Biochemist: The residue that catches my eye at this site is a glycine in the middle of a helix, a bare spot with isoleucines close by. The target is an ASCH domain-containing protein from bacteria, and the binder is a nanobody, a single-domain antibody that binds mainly through three loops: CDR1, CDR2 and CDR3. These are the two starting sequences, each numbered straight along its chain.
Target: MLTFNLKKEWFDKIKSGKKTHEYREVKEYWTDKFVKEFFNIDKKKKTYDFEIYKQGMIICLQNERGHYNRPKICFMNGMFPEEKRPRIYAKMKSITITNGLNTDLKIDKAVFDIEFELIKK
Starting nanobody: QVQLQESGGGLVQPGGSLRLSCAASGFHWGSSTMGWFRQAPGKEREFVAASKTAEVSKNYADSVKGRFTISTDNAKNTVYLQMNSLNSGDTAVYYCAAMRMNNFGKNFNFVHTYWGQGTQVTVSS

Backbone model:
């Protein structure tokens, strides 16, 4: 399950339905996390197989929207202690790589664009 | 059965150029990812470049950006790596790889990967 800690502002926008996309910079941390989640492989045990999966994922997601309905998403309001942290669960609808300038991140770099749908009342 | 065959390796002087080819057979053409990896003696195999066979989406390792160009000829099921401004750090065995992912709406958990035998590139003064 993919987990995202959010500031209250972004958490509330997801809760209200105003925000239906989540963005993360294409960096080793997030890239490795998605490869592990999507392909269920351990980087340390399958080092260059992991790199093939990583590059294949990146290439397939550039200018294409991958549809993947397996990973559950948990959005957490990071303003609370972990045991009291409010949680919203979602299902990933699609994922792609795009430029972050016209996203919540407002950066001129490659970002993952994750489309999601909330799954709990 | 998928087979990948690299060619075009050899000995080249620093600053020189080579063009590698990788011919695929037994491979369903369509949306596939083709890539080049390399391995120097005593080092781990590392990513060089990747492209989708249908076009446009390409990715390069930082160490080769601006010097190497990946391209495809879909009619010949062939992927190329044009290598310019070669230096000693580019000396390695170069491997072609092919990757297919699941159809749309399916998990990424099942991926077919294929490797070529490799072609030696040596950059020496």
């Amino acid at each position: 399950m993919l987990t995202f800690n959010l500031k209250k502002e972004w958490f509330d926008k997801i809760k209200s339905g105003k925000k239906t996309h989540e963005y993360r910079e294409v960096k080793e941390y997030w890239t490795d996390k998605f490869v592990k989640e999507f392909f269920n492989i351990d980087k340390k045990k399958k080092t260059y197989d992991f790199e093939i999966y990583k590059q294949g994922m990146i290439i397939c997601l550039q200018n294409e929207r991958g549809h993947y309905n397996r990973p559950k998403i948990c959005f957490m309001n990071g303003m609370f202690p972990e045991e009291k942290r409010p949680r919203i669960y979602a299902k990933m609808k699609s994922i792609t790589i795009t430029n972050g300038l016209n996203t919540d991140l407002k950066i001129d770099k490659a970002v993952f664009d994750i489309e999601f749908e909330l799954i709990k009342k | 059965q998928v087979q990948l065959q690299e060619s075009g390796g050899g000995l080249v002087q620093p600053g020189g150029s080579l063009r590698l080819s990788c011919a695929a057979s037994g491979f369903h053409w369509g949306s596939s990812t083709m890539g080049w990896f390399r391995q120097a003696p005593g080092k781990e195999r590392e990513f060089v470049a990747a492209s989708k066979t249908a076009e446009v989406s390409k990715n390069y390792a930082d160490s080769v950006k601006g010097r190497f160009t990946i391209s495809t000829d879909n009619a010949k099921n062939t992927v190329y790596l044009q290598m310019n401004s070669l230096n000693s750090g580019d000396t390695a065995v170069y491997y072609c790889a092919a990757m297919r992912m699941n159809n749309f709406g399916k998990n990424f958990n099942f991926v077919h990967t294929y490797w070529g035998q490799g072609t030696q590139v040596t950059v020496s003064s």
The glycine is Gly56. What surrounds it, and how does the starting design meet it?

Structural biologist: Target residues Ile52, Tyr53, Ile59 and Cys60 share that helical region, with Phe38 and Phe39 on another helix. Polar groups sit around them: Gln55, Gln62, Asn63 and Glu64. In the starting model, the nanobody's Met99 rests against Ile52, Tyr53 and Gly56, while its Lys52 forms a salt bridge with Glu64. All of this is computed, not measured: the structures are models, and each verdict on binding comes from a score predicted for the interface.

Biochemist: Take T33F + M99Q + N107D first. Position 33 is in CDR1, the other two in CDR3. How does the variant compare with the starting design?

Structural biologist: The modelled interaction stays about as strong, so the starting design remains the best so far. Thr33 only grazes Gly56 and Ile59; Phe33 lies against both, and against Ile52 and Gln55. Gln99 keeps Met99's contacts with Ile52 and Tyr53 but loses Gly56. Residue 107 brushes Tyr68 either way. Elsewhere, Ser57 loses its hydrogen bond to Asn63. Gains and losses may offset each other, but three joint changes can't be separated.

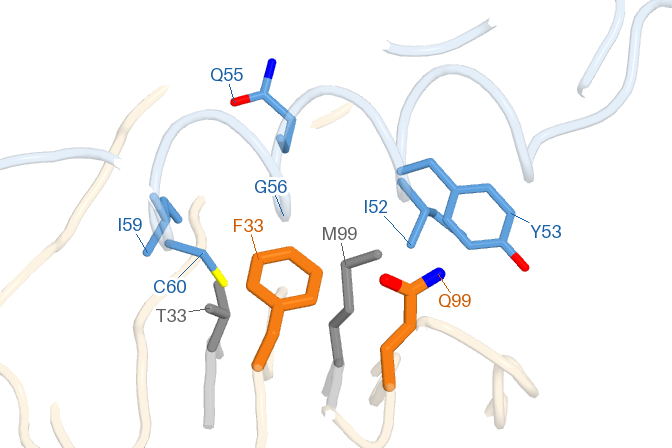
Close-up of T33F and M99Q near target residues Ile52, Gly56 and Ile59, with the old side chains gray, the new ones orange and the target's residues blue. Only one of the repeated predictions is pictured each time, with dashes for its possible hydrogen bonds; the text counts only contacts that most of the models share.

Biochemist: Next, T33D + F104W + K106R, also made on the starting design. That is CDR1 again, plus two CDR3 positions.

Structural biologist: Here the modelled interaction gets much weaker, and the best design so far is unchanged. The model doesn't settle on a placement for the variant, so there are no new contacts to read. Before the change, Thr33 sits lightly by Gly56 and Ile59, Phe104 has no steady partner, and Lys106 skims His67 and Tyr68. A negative charge beside Gly56 and Ile59 is a plausible culprit, though the other two changes could contribute.

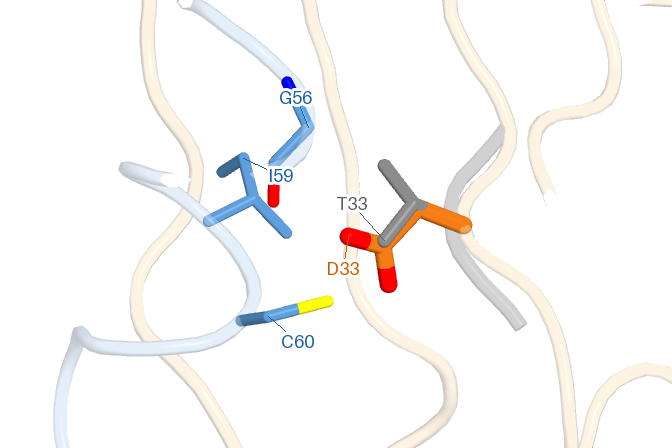
Close-up of T33D, with the variant laid onto the earlier design's pose, near target residues Gly56, Ile59 and Cys60.

Biochemist: S51Y puts a large aromatic ring in CDR2 in place of a small hydroxyl side chain. What does that do to the starting design?

Structural biologist: It makes the modelled interaction weaker, and the change is not kept. Ser51 has only a light touch on Ile59, and the model finds no dependable position for the tyrosine variant. The added bulk may be hard to fit, but without a trusted pose that remains a guess.

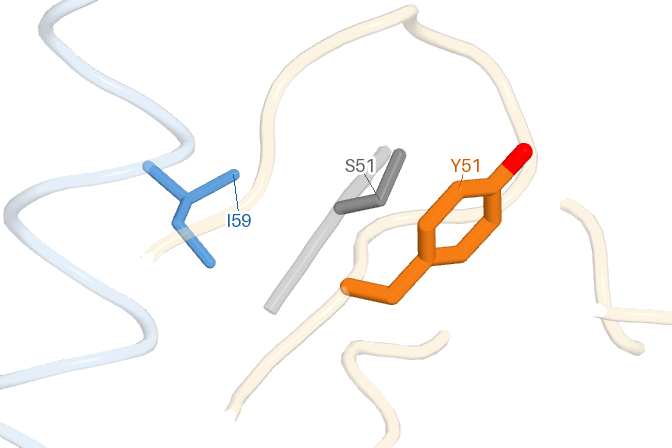
Close-up of S51Y near target residue Ile59.

Biochemist: F104L trims an aromatic side chain in CDR3 to a smaller, still greasy one. Does the starting design respond?

Structural biologist: Hardly: the modelled interaction is about as strong as before, and the best design so far stands. Neither Phe104 nor Leu104 holds a steady contact with the target. Nearby, Phe110 picks up Phe39 and Tyr53 just as Val111 lets go of the same two. A side chain without a steady partner probably has little to lose.

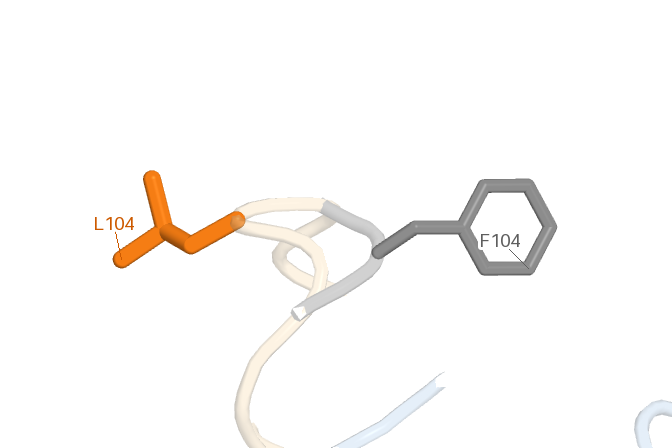
Close-up of F104L, with the old binder laid onto the new pose and no target residue close enough to be drawn.

Biochemist: Back to CDR1, with T33I alone on the starting design.

Structural biologist: The modelled interaction gets stronger, and T33I is carried forward. Thr33's glancing contact with Gly56 and Ile59 becomes firm packing by Ile33 against both. Met101 loses its contact with Cys60 along the way. The likely reason is that a fully nonpolar side chain suits this nonpolar spot better than threonine, which carries a hydroxyl.

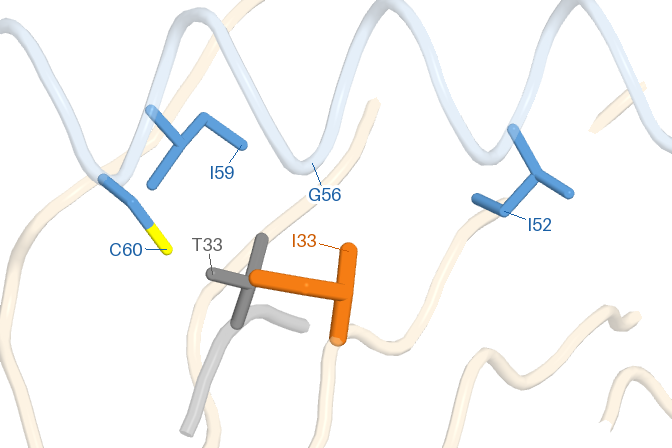
Close-up of T33I near target residues Ile52, Gly56, Ile59 and Cys60.

Biochemist: With Ile33 in place, what about I33H, which brings a polar ring to the same position?

Structural biologist: A much weaker modelled interaction, so Ile33 stays. Ile33 rests on Gly56 and Ile59; for His33 the model offers no reliable placement, and so no contacts to compare. Histidine's polarity probably fits poorly beside those two residues.

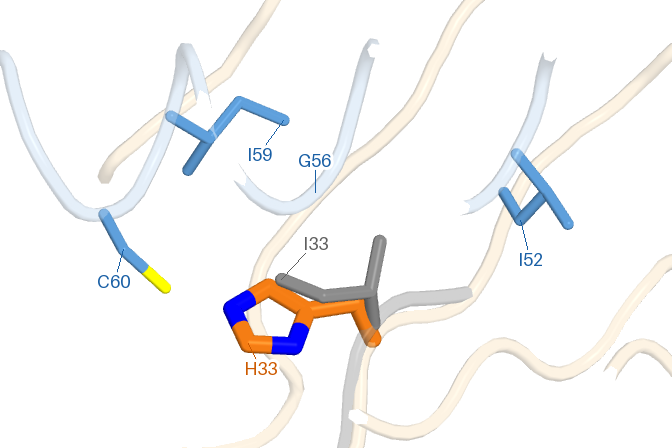
Close-up of I33H, with the variant laid onto the earlier design's pose, near target residues Ile52, Gly56, Ile59 and Cys60.

Biochemist: M99W swaps a flexible, greasy CDR3 side chain for a broad aromatic one that can also hydrogen-bond.

Structural biologist: That gives a stronger modelled interaction, and M99W joins T33I in the best design so far. Met99 lies against Ile52, Tyr53 and Gly56. Trp99 keeps Ile52 and Gly56, gives up Tyr53, and its side chain hydrogen-bonds to the backbone of Ile52. Around it, Ser57 now reaches Ile59 and the backbone of Lys58 hydrogen-bonds to Gln62, while Thr113 loses its hydrogen bond to Asp49. Tryptophan's mix of greasy surface and one polar group plausibly explains the gain.

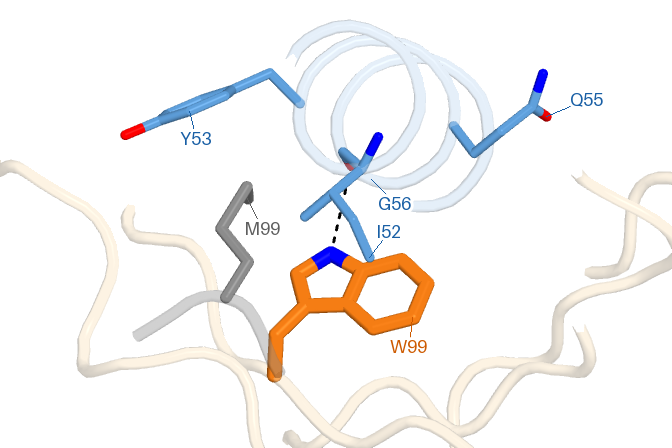
Close-up of M99W near target residues Ile52, Tyr53, Gln55 and Gly56.

Biochemist: Now K52L + N109D + F110V, one change in CDR2 and two in CDR3. The first removes a positive charge.

Structural biologist: The modelled interaction gets stronger again, and all three changes are carried forward. Lys52 rests on Ile59 and pairs with Glu64; Leu52 gives up that salt bridge, keeps Ile59 and adds Asn63. Asp109 still only skims Tyr53, now with Phe39 too, and Val110 holds the same Ile52 and Tyr53 as Phe110 did. Ser57 also gains a hydrogen bond to Gln62, and Trp99 reaches Gln55. Better greasy contact from Leu52 could outweigh the lost salt bridge, but nothing here isolates it from its two companions.

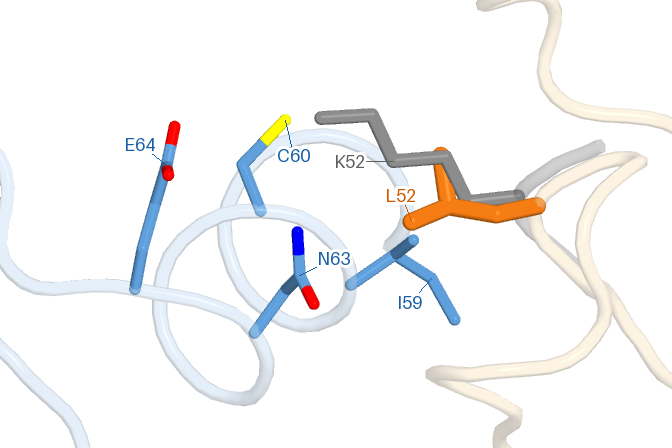
Close-up of K52L near target residues Ile59, Cys60, Asn63 and Glu64.

Biochemist: On that design, consider S57N + F108Y + D109S: CDR2 once, CDR3 twice.

Structural biologist: The modelled interaction gets weaker, and none of the three is kept. Ser57 hydrogen-bonds to Gln62 and to the backbone of Ile59, and touches Ile59 and Asn63; Asn57 merely lies against Gln62. Phe108 sits among Phe38, Phe39, Met57, Cys60 and Tyr68. Tyr108 keeps Phe39 and Tyr68, and gains a hydrogen bond to Glu64. Residue 109 hardly changes its contacts. Ile33 and Ala50 both come away from Ile59. The losses around Ile59 may matter, but this trio doesn't say which change is to blame.

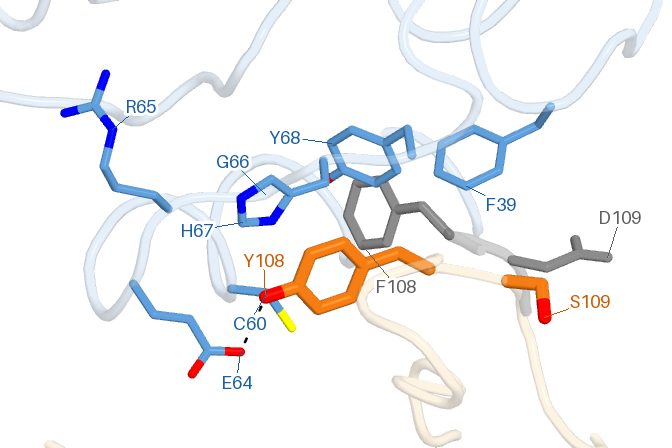
Close-up of F108Y and D109S near target residues Phe39, Cys60, Glu64 and Tyr68.

Biochemist: I33K returns to the CDR1 position, this time with a long, positively charged side chain.

Structural biologist: The modelled interaction becomes much weaker, so Ile33 remains. Lys33 still lies along Ile59 but loses Gly56. New hydrogen bonds appear elsewhere, from Ser57 to Asn63 and from Asn107 to Asn69, yet Ala50 loses Ile59 and Ser57 loses the Ile59 backbone. A charge set against a nonpolar patch is the likeliest problem.

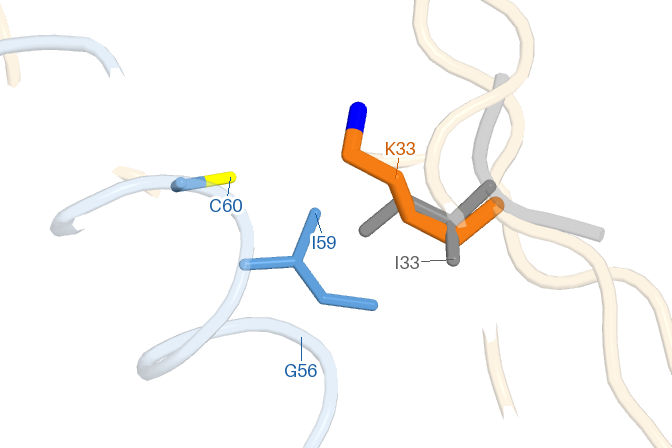
Close-up of I33K near target residues Gly56, Ile59 and Cys60.

Biochemist: N103L, in CDR3, replaces a polar side chain with a greasy one.

Structural biologist: No real difference: the modelled interaction is about as strong, and Asn103 stays. Asn103 hydrogen-bonds to Tyr68. Leu103 gives that up, rests against Cys60 and Leu61, and forms a hydrogen bond between its own backbone and that of His67. One kind of contact seems to substitute for the other.

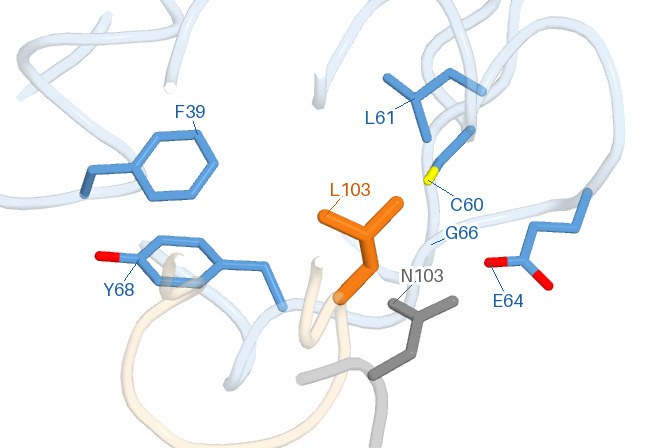
Close-up of N103L near target residues Cys60, Leu61 and Tyr68.

Biochemist: S51Y can be asked again, now that the best design so far has five changes around it.

Structural biologist: On this background the modelled interaction gets much weaker, and Ser51 is retained. This time the tyrosine can be placed, but like serine it only brushes Ile59. Meanwhile Ala50 loses Ile59, Ser57 loses its hydrogen bond to the Ile59 backbone, and Phe37 loses Tyr48. The larger side chain may disturb its neighbors while adding little contact of its own.

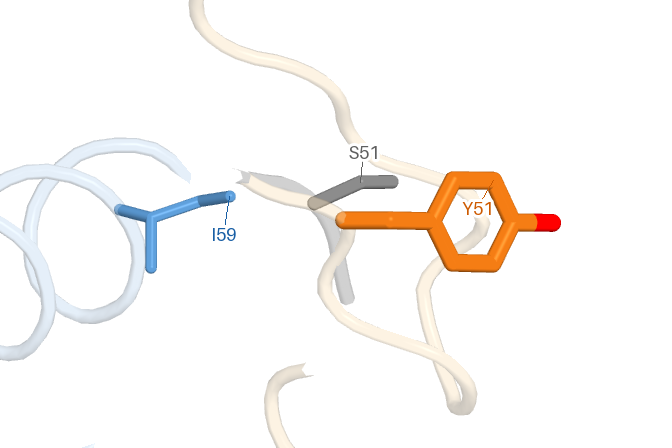
Close-up of S51Y near target residue Ile59.

Biochemist: A97F also enlarges a side chain, at the start of CDR3. Ala97 is about as small as side chains get.

Structural biologist: The result is a much weaker modelled interaction, and the change is dropped. Ala97 barely reaches Ile52, whereas Phe97 packs against it. Glu55 even gains a salt bridge with Arg65. But Ile33 and Ala50 lose Ile59, and Ser57 loses the Ile59 backbone. Perhaps the extra bulk shifts the loops, costing more than the new contact returns.

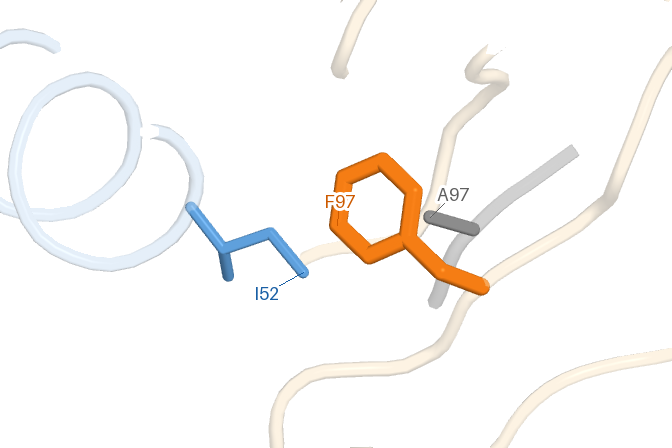
Close-up of A97F near target residue Ile52.

Biochemist: F108S goes the other way, cutting a large aromatic CDR3 side chain down to a small polar one.

Structural biologist: The modelled interaction holds at about the same strength, and Phe108 stays in the best design so far. Phe108 touches Phe38, Phe39, Met57, Cys60 and Tyr68; Ser108 keeps only Phe39 and Tyr68. Phe37 also loses Tyr48. Losing that much greasy contact would normally be expected to cost something, and the contacts don't explain why it doesn't here.

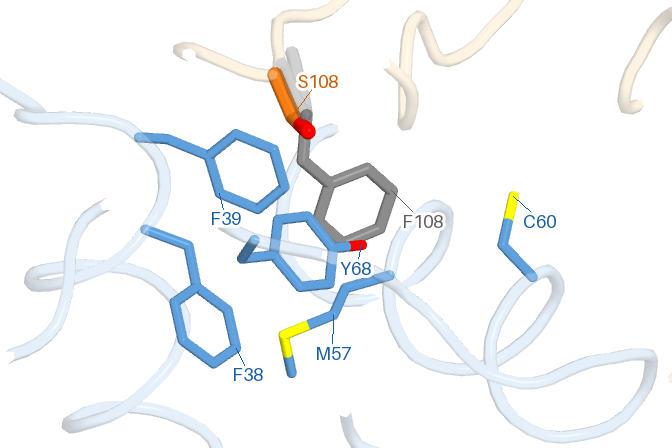
Close-up of F108S near target residues Phe38, Phe39, Met57, Cys60 and Tyr68.

Biochemist: N103Q keeps the same polar group but sets it on a longer side chain.

Structural biologist: Again the modelled interaction is essentially unchanged, so Asn103 stays. The hydrogen bond to Tyr68 disappears, and Gln103 only skims Cys60 and Glu64. Together with the leucine variant, this suggests that the Tyr68 hydrogen bond contributes little to the prediction.

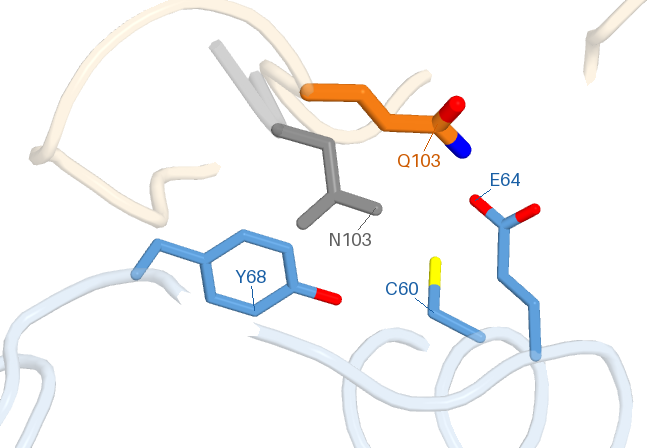
Close-up of N103Q near target residues Cys60, Glu64 and Tyr68.

Biochemist: Finally S57N by itself, without the partners it had earlier.

Structural biologist: The modelled interaction gets weaker, and Ser57 stays. Asn57 keeps the hydrogen bond to the Ile59 backbone and lies against Gln62, but loses the hydrogen bond to Gln62 and the contacts with Ile59 and Asn63. Leu52 also lets go of Asn63. Serine's smaller size may simply suit this spot better. So S57N is enough on its own to weaken the prediction, though that doesn't clear F108Y or D109S in the earlier trio.

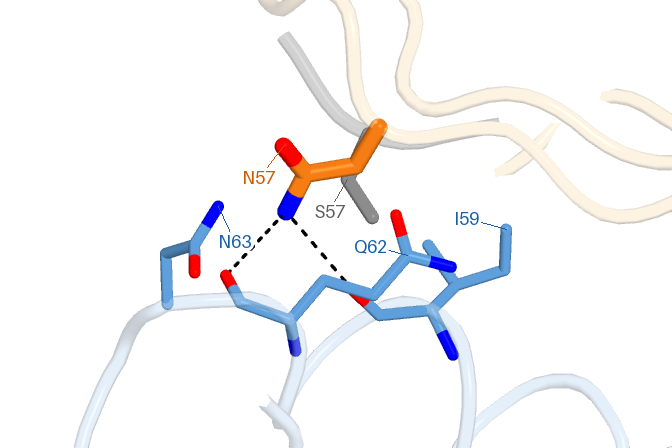
Close-up of S57N near target residues Ile59, Gln62 and Asn63.

Biochemist: Which design is the overall best, then?

Structural biologist: The one carrying T33I + M99W + K52L + N109D + F110V. Its modelled interaction is much stronger than the starting design's, and its predicted interface is confident. Whether it binds in reality is unknown.
Final nanobody: QVQLQESGGGLVQPGGSLRLSCAASGFHWGSSIMGWFRQAPGKEREFVAASLTAEVSKNYADSVKGRFTISTDNAKNTVYLQMNSLNSGDTAVYYCAAWRMNNFGKNFDVVHTYWGQGTQVTVSS

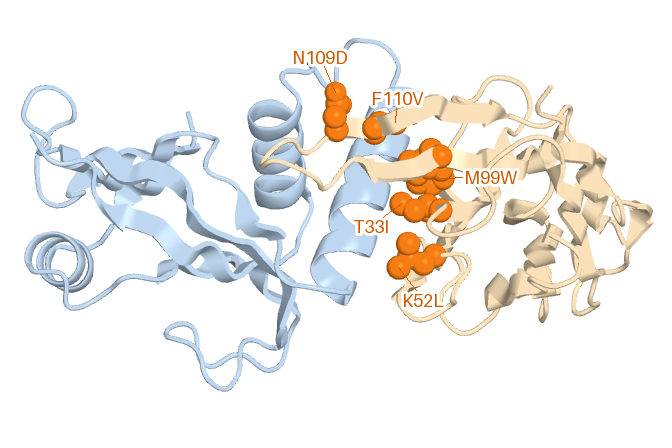
The whole final complex, with the target pale blue, the binder pale orange, and the side chains that differ from the start as orange spheres.

Biochemist: What does this target want from a binder?

Structural biologist: Above all, the predictions favor a nonpolar side chain at position 33, against Gly56 and Ile59. Isoleucine does best there; histidine and lysine are much weaker, and aspartate fares badly in a trio. Phenylalanine, also in a trio, merely breaks even. At 99 they favor tryptophan, which covers Ile52 and Gly56 and hydrogen-bonds to the Ile52 backbone.

Biochemist: And in CDR2?

Structural biologist: Serine at 57, small and able to hydrogen-bond near Ile59 and Gln62; asparagine is weaker there. Leucine at 52 looks favorable beside Ile59 and Asn63, but it is only seen together with N109D and F110V. Bulk is best avoided at 51 and 97, where tyrosine and phenylalanine, respectively, weaken the prediction.

Biochemist: Where is there freedom?

Structural biologist: Position 103 tolerates leucine or glutamine, and 108 tolerates serine, despite its many contacts. Leucine at 104 is neutral too, though tried only on the starting design. Framework residues Phe37, Arg45, Phe47 and Trp115 also line the helix around Tyr48 to Gln55, but no variant tests them. The broad lesson is to match the greasy patch around Gly56 and Ile59 with nonpolar side chains, keep charge away from it, and not to count contacts as if each were worth the same.